# A minibinder at the surface of ribosomal protein uS19c

The starting design is an 81-residue, three-helix minibinder that lies against the eukaryotic small ribosomal subunit protein uS19c.

Target: MPRSIWKGPFIDKCLISKLINYSNEELKKNPIKTWSRRSFIIPEFCGLNFEIHNGKTFYPLTITESMVGHKLGEFSSTRKLCVYTKTKKKKKS

Starting design: GISPREIVRMILKLVGKHKDERARVRTLRRHIRMLRRRARRKLRRGSEEDIEDYYMLMYIVRQYRRALRIAKRRLRRQENQ

Structure prediction before any mutation:
């Protein structure tokens, strides 16, 4: 039973603008930087290089067919490493 | 988000980078098959998240079918000239 089908998947308009405005060759040479971790992956993204922001830096990701149907953020790990570990190493374990 | 009409326009513009209209039709058919294959896998797994993914994939399949219809019309016009 469809529940959210009226809304459809989310895809960021800024991302779409870049995909439409740049050539395929430019997109393959220049990774697409995006903050849109929520954007749905469609087959037209396959083979393109993305850099997805993970809270600190842009994490590189190349889209494959197996990723279609997922969101960009699912493949860009966001880890908040425990600062406690770094502090302990400085003092002595 | 993005509306259904914007999704169809996006698909047509991105596929339009692929040269001639026959290639665009072939690409759209191929991608519809891929999306349907993924949707069938989600339905087979059957978790609540997988079923939600299935409906989202089929929503996208519907938009690709609209784009395919438009591409086929363009191909017919091109061949009739």
């Amino acid at each position: 039973m469809p529940r959210s089908i009226w809304k459809g998947p989310f895809i960021d308009k800024c991302l779409i603008s870049k995909l439409i405005n740049y050539s395929n060759e430019e997109l393959k040479k220049n990774p697409i930087k995006t903050w849109s971790r929520r954007s749905f992956i469609i087959p037209e993204f396959c083979g393109l290089n993305f850099e997805i922001h993970n809270g600190k830096t842009f994490y590189p990701l190349t889209i494959t067919e197996s990723m279609v149907g997922h969101k960009l953020g699912e493949f860009s790990s966001t880890r908040k490493l425990c600062v406690y570990t770094k502090t302990k190493k400085k003092k002595k374990s | 988000g993005i509306s259904p009409r914007e999704i169809v326009r996006m698909i047509l513009k991105l596929v339009g980078k692929h040269k001639d209209e026959r290639a665009r039709v072939r690409t759209l058919r191929r991608h519809i098959r891929m999306l349907r294959r993924r949707a069938r896998r989600k339905l087979r797994r059957g978790s609540e998240e997988d079923i939600e993914d299935y409906y989202m994939l089929m929503y996208i399949v519907r938009q690709y079918r609209r784009a395919l219809r438009i591409a086929k019309r363009r191909l017919r016009r091109q061949e009739n000239q």

Binder helix 1 runs along target I16, L19 and I20. Helix 2 covers target P43, E44, E65 and V68, and helix 3 rests mainly on loops carrying target G8, P9, F40 and G69. All structures and rankings here are computed predictions, not measurements. Each mutant is made from, and compared with, the best design so far, called the working design.

## Helices 1 and 2 and the target's acidic residues

The first mutation, E6T, replaces a helix 1 glutamate that forms a salt bridge with target K13. The mutant ranks level with the starting design and is not kept. T6 only grazes target I16, which suggests that the lost salt bridge contributes little.

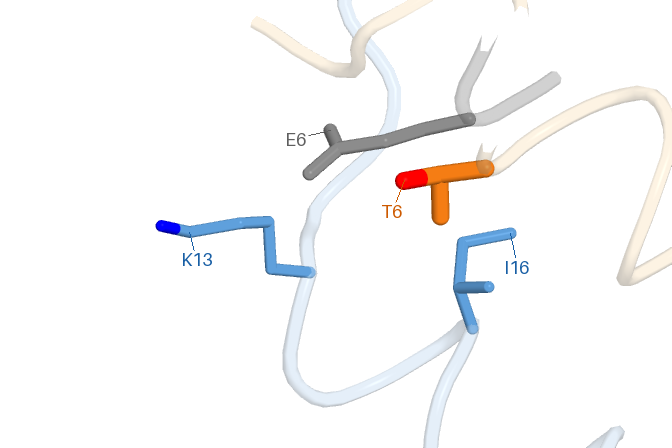
E6T beside target K13 and I16, with the old side chain in gray, the new one in orange and target residues in blue. Only one of the repeated predictions is pictured each time, with dashes for its possible hydrogen bonds; only those that persist from model to model count as bonds in the text.

R37M changes a helix 2 arginine that has no lasting contact with the target. The ranking does not move, and R37 stays. Methionine finds no partner either, so its hydrophobic surface probably goes unused.

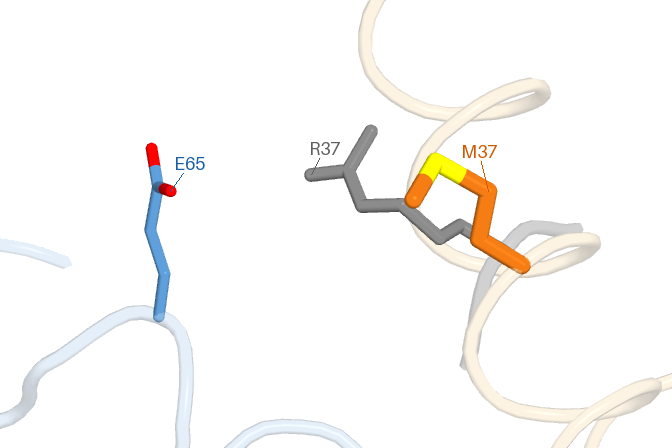
R37M near target E65.

M34H/Y64L alters two residues that meet target P43: binder M34 also lies against target E65 and V68, and binder Y64 against target E44. This mutant ranks far lower and is discarded. It cannot be placed reliably on the target, so its contacts are unknown. A polar ring at 34 or a smaller side chain at 64 could each disturb packing around target P43, but their effects cannot be separated.

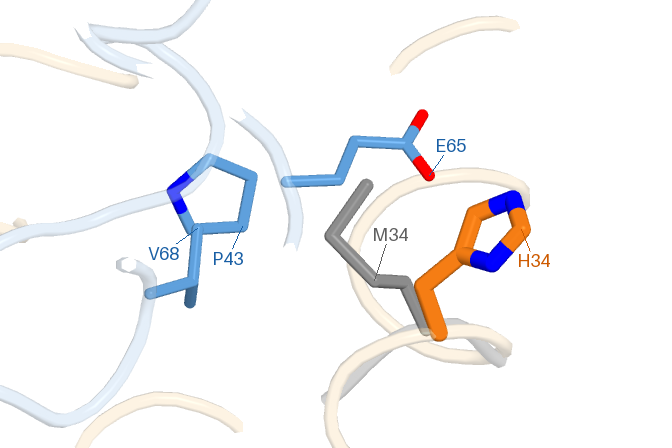
M34H overlaid on the earlier design's pose, with target P43, E65 and V68.

In V15H, the original valine only brushes target E44. The mutant ranks about the same and is set aside. H15 lies against that glutamate and hydrogen-bonds to it, a gain that may be offset by the cost of stripping water from both polar groups.

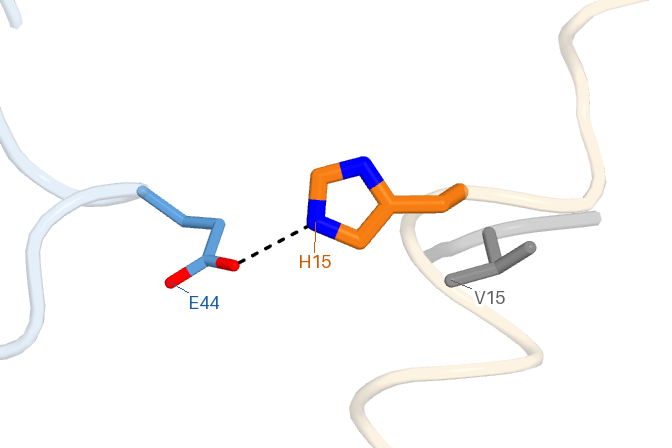
V15H beside target E44.

L14F/K42T replaces a leucine resting on target L19 and E44, and a lysine that just reaches target H70. Rank is unchanged, and neither mutation is retained. F14 keeps the leucine's partners, T42 makes no steady contact, and binder R38 shifts its hydrogen bond from the target E65 backbone to target H70. The ring appears to do much the same job as leucine.

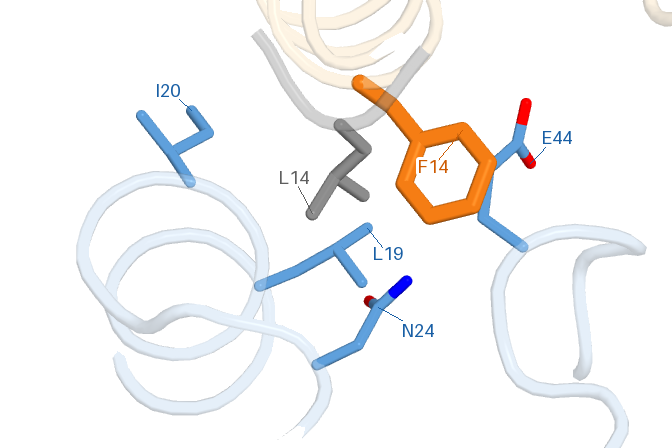
L14F among target L19, I20, N24 and E44.

## The target's N-terminal loop and the P43–E44 patch

Y59W enlarges a helix 3 aromatic residue that lies over target G8 and P9. The mutant ranks higher and becomes the working design. W59 keeps those partners and reaches target K7, while binder I2 gains a backbone-to-backbone hydrogen bond with target P9. Glycine and proline offer a surface suited to a flat ring, although the contacts do not establish that ring size causes the gain.

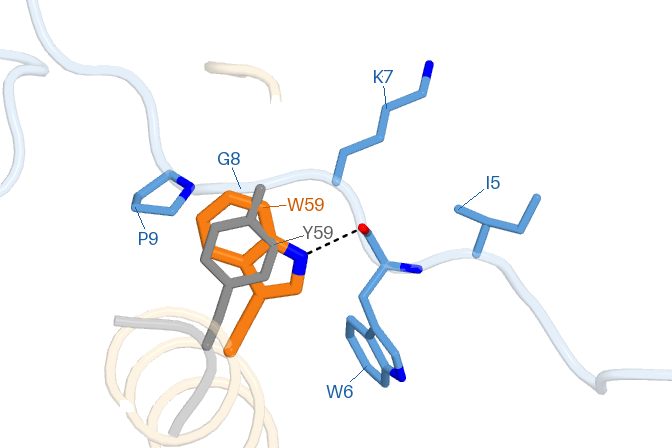
Y59W along target I5, W6, K7, G8 and P9.

H31R/Y55H changes a histidine that touches target P43 and hydrogen-bonds to target E44, along with a tyrosine that now has no stable contact. The pair ranks lower and is dropped. R31 keeps the packing and forms a salt bridge with target E44, and H55 remains disengaged. These contacts do not explain the decline, which could come from either mutation.

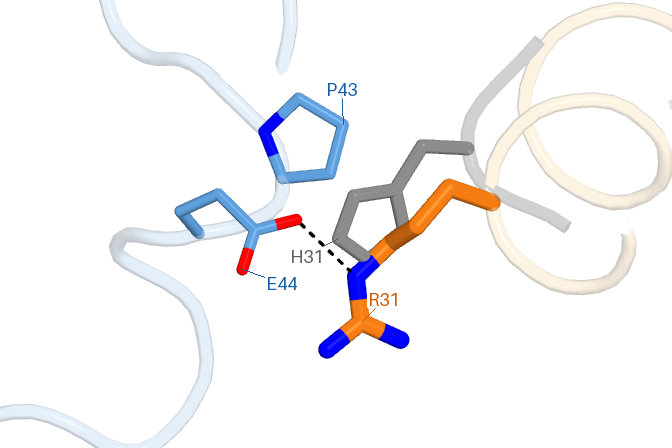
H31R beside target P43 and E44.

L14A/Y55L shortens the leucine that now spans target L19, I20 and E44, and again replaces the uninvolved Y55. No appreciable change in rank follows, so the working design stands. A14 reaches only target L19, and L55 has no regular partner. Full side-chain coverage at position 14 seems dispensable, at least in this pairing.

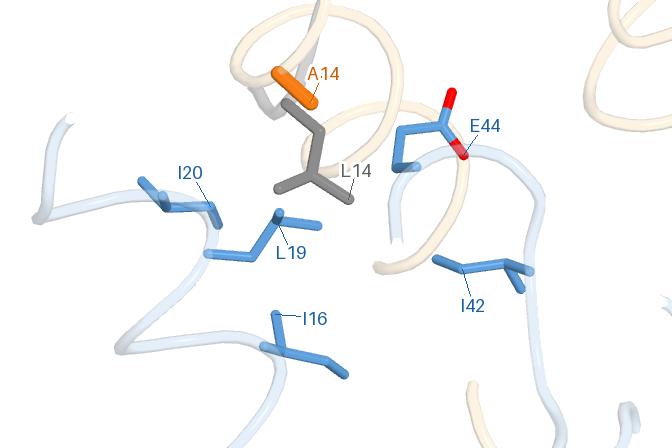
L14A among target I16, L19, I20, I42 and E44.

In E6Q/L35V, the outgoing glutamate pairs with target K13 and the leucine leans on target P43. The mutant ranks alongside the working design without displacing it. Q6 loses the salt bridge, while V35 still meets the proline, suggesting that a smaller aliphatic group can serve there.

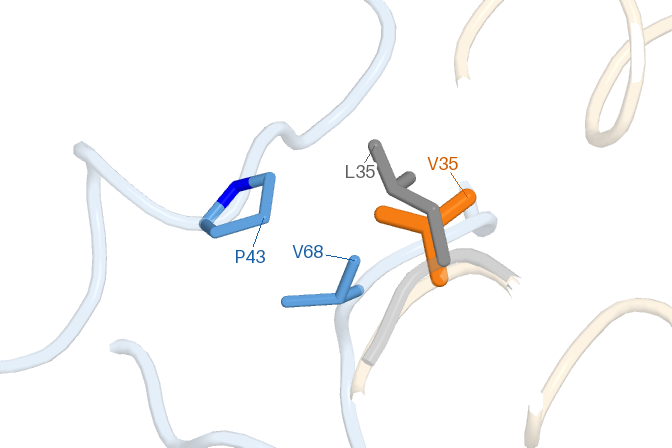
L35V near target P43 and V68.

W59V removes the indole covering target K7, G8 and P9. The ranking holds, and W59 is carried forward. V59 touches only target P9. Elsewhere, binder I2 trades its backbone hydrogen bond for contact with target I11, and binder R38 engages target V68 and G69. These shifts may compensate, but a large ring is evidently not required to hold this rank.

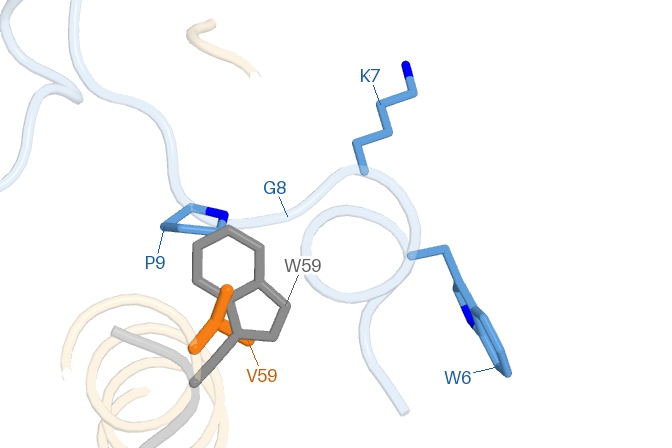
W59V along target W6, K7, G8 and P9.

L14T/H31I replaces the leucine against target L19, I20 and E44 and the histidine against target P43 and E44. The result is a near tie, and neither mutation is adopted. T14 touches target L19 and hydrogen-bonds to target E44, whereas I31 keeps only target P43. Threonine may take over the histidine's polar role. Binder K17 loses its hydrogen bonds to the target backbone, perhaps balanced by new packing from binder I2 and M10.

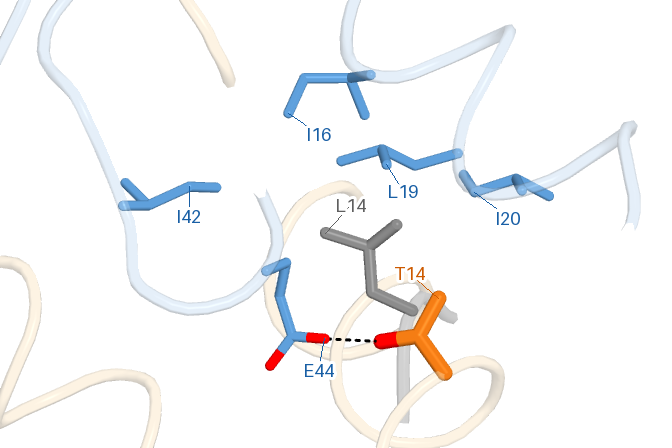
L14T among target I16, L19, I20, I42 and E44.

Y64F removes the hydroxyl from a tyrosine that sits on target P43 and E44 and hydrogen-bonds to the latter. The mutant ranks much as before, leaving Y64 in place. F64 preserves the packing, which implies that the hydroxyl is not essential.

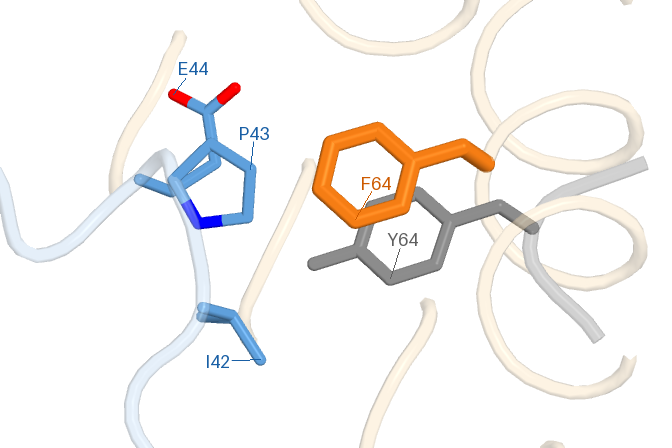
Y64F beside target I42, P43 and E44.

## Helix 2 beside target E65

R37E reverses the charge of a side chain that only skims target E65. This leaves the rank where it was, and R37 remains. E37 makes no persistent contact, and probably has room to point away from the like charge.

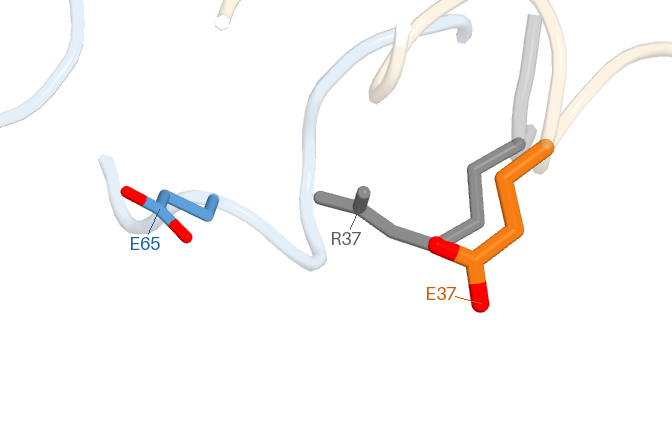
R37E near target E65.

M34K puts a charge in place of the methionine nestled against target P43, E65 and V68. The mutant ranks lower and is rejected. K34 forms a salt bridge with target E65 but leaves P43 and V68, and binder H31 and Y64 lose contacts with target E44. The ion pair seems a poor exchange for nonpolar packing, a reading consistent with M34H/Y64L.

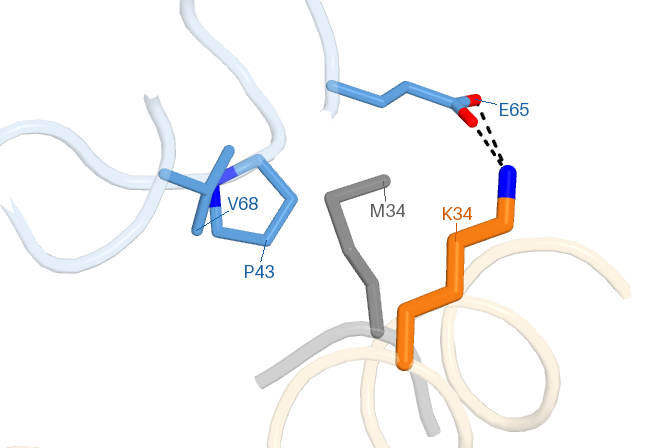
M34K among target P43, E65 and V68.

## The binder's N terminus and helices 1 and 3

I2M changes a loop residue whose only steady contact is a backbone hydrogen bond with target P9. It ranks higher, and the working design becomes I2M/Y59W. The M2 backbone bonds to those of target G8 and P9, and the residue settles against target I11. An unbranched, flexible side chain may let the loop fit more closely. Farther away, binder M34 gains target C46, R37 pairs with target E65 and E6 loses its salt bridge, so the effect need not be purely local.

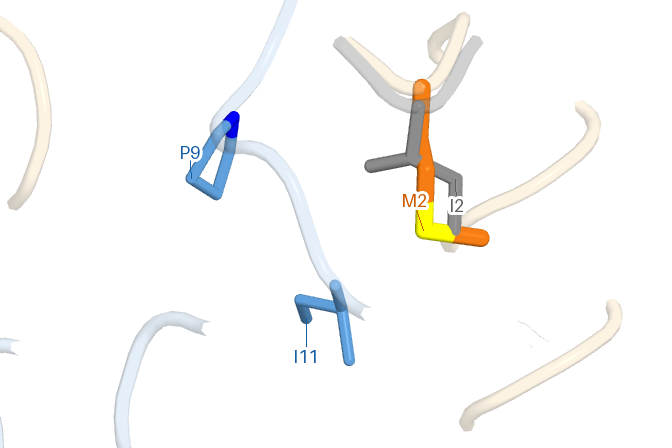
I2M beside target P9 and I11.

L14F, now tested alone, replaces the leucine contacting target L19, I20 and E44. The mutant ranks no differently and is not carried on. F14 meets the same residues, again suggesting that this patch accepts extra bulk without rewarding it.

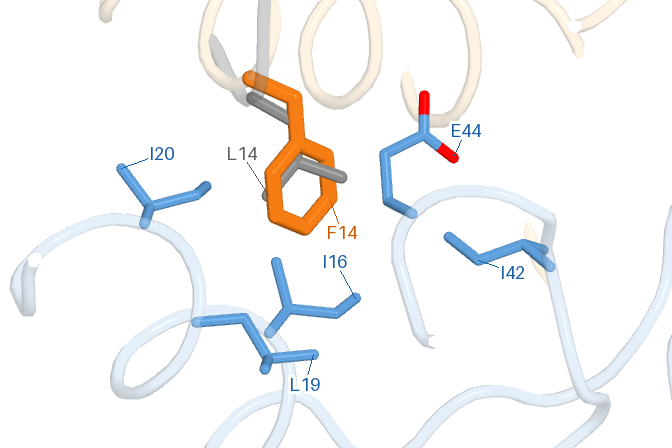
L14F among target I16, L19, I20, I42 and E44.

G16E/D53N alters positions in helices 1 and 3, neither of which holds a steady contact with the target. The mutant ranks higher, and both mutations join the working design. N53 hydrogen-bonds to the backbone of target G69, and binder K42 to target H70, while E16 stays out of the interface. Asparagine can donate a hydrogen bond where aspartate cannot, and replacing glycine may stabilize helix 1. Either or both could account for the improvement.

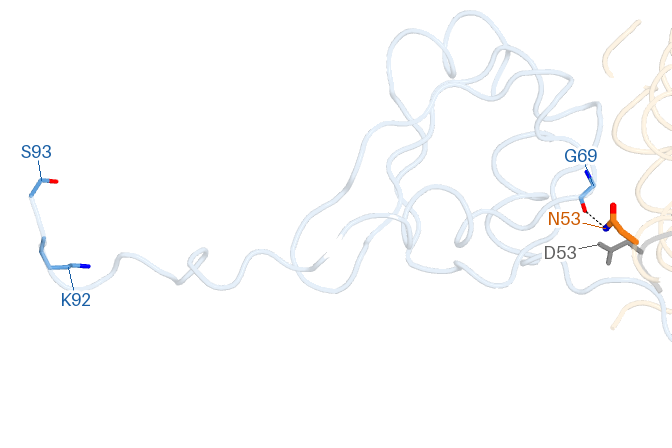
D53N near target G69, K92 and S93.

M56E introduces an acid where methionine lies across target I5, G8, P9 and F40. The rank is essentially the same, so M56 is kept. E56 touches target W6 and P9 and forms a salt bridge with target K71, which may make up for the lost hydrophobic contact.

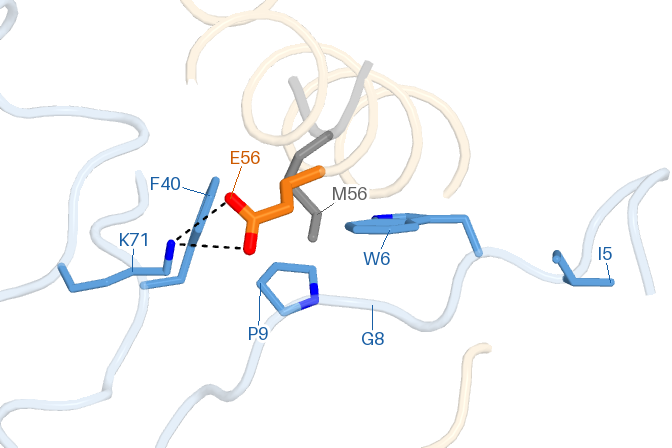
M56E among target I5, W6, G8, P9, F40 and K71.

## The interface as a whole

The best design overall is I2M/G16E/D53N/Y59W. It ranks far higher than the starting design, and its interface is predicted with confidence.

Final design: GMSPREIVRMILKLVEKHKDERARVRTLRRHIRMLRRRARRKLRRGSEEDIENYYMLMWIVRQYRRALRIAKRRLRRQENQ

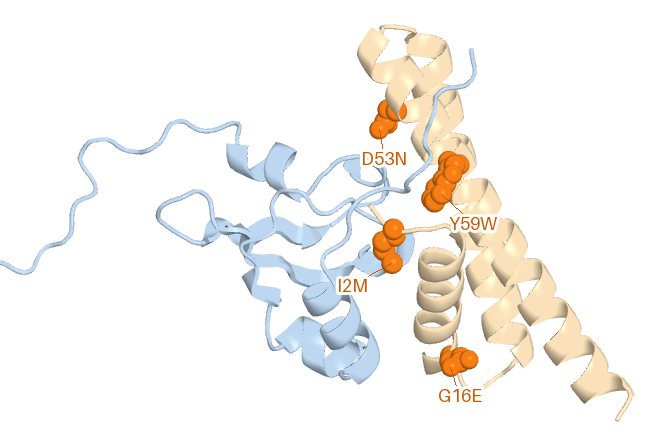
The final complex, with the target in pale blue, the binder in pale orange and the side chains of I2M/G16E/D53N/Y59W as orange spheres.

The predictions favor a nonpolar side chain such as methionine at binder position 34, against target P43, C46 and V68, with L35 and an aromatic residue at 64 nearby. At the target's N-terminal loop, they prefer methionine to isoleucine at binder position 2 and tryptophan to tyrosine at 59, although valine there matches tryptophan. They also favor E16 and N53 together, the latter bonding to the target backbone. Binder M10 and I60 supply further hydrophobic packing and K17 supplies hydrogen bonds, but their importance is untested.

Binder positions 6, 14, 15, 37 and 56 tolerate the substitutions tried, with no predicted gain. The changes to avoid are M34K and the pairs M34H/Y64L and H31R/Y55H. A new salt bridge is not sufficient on this surface: the mutants that introduce one at binder position 31, 34 or 56 rank level at best.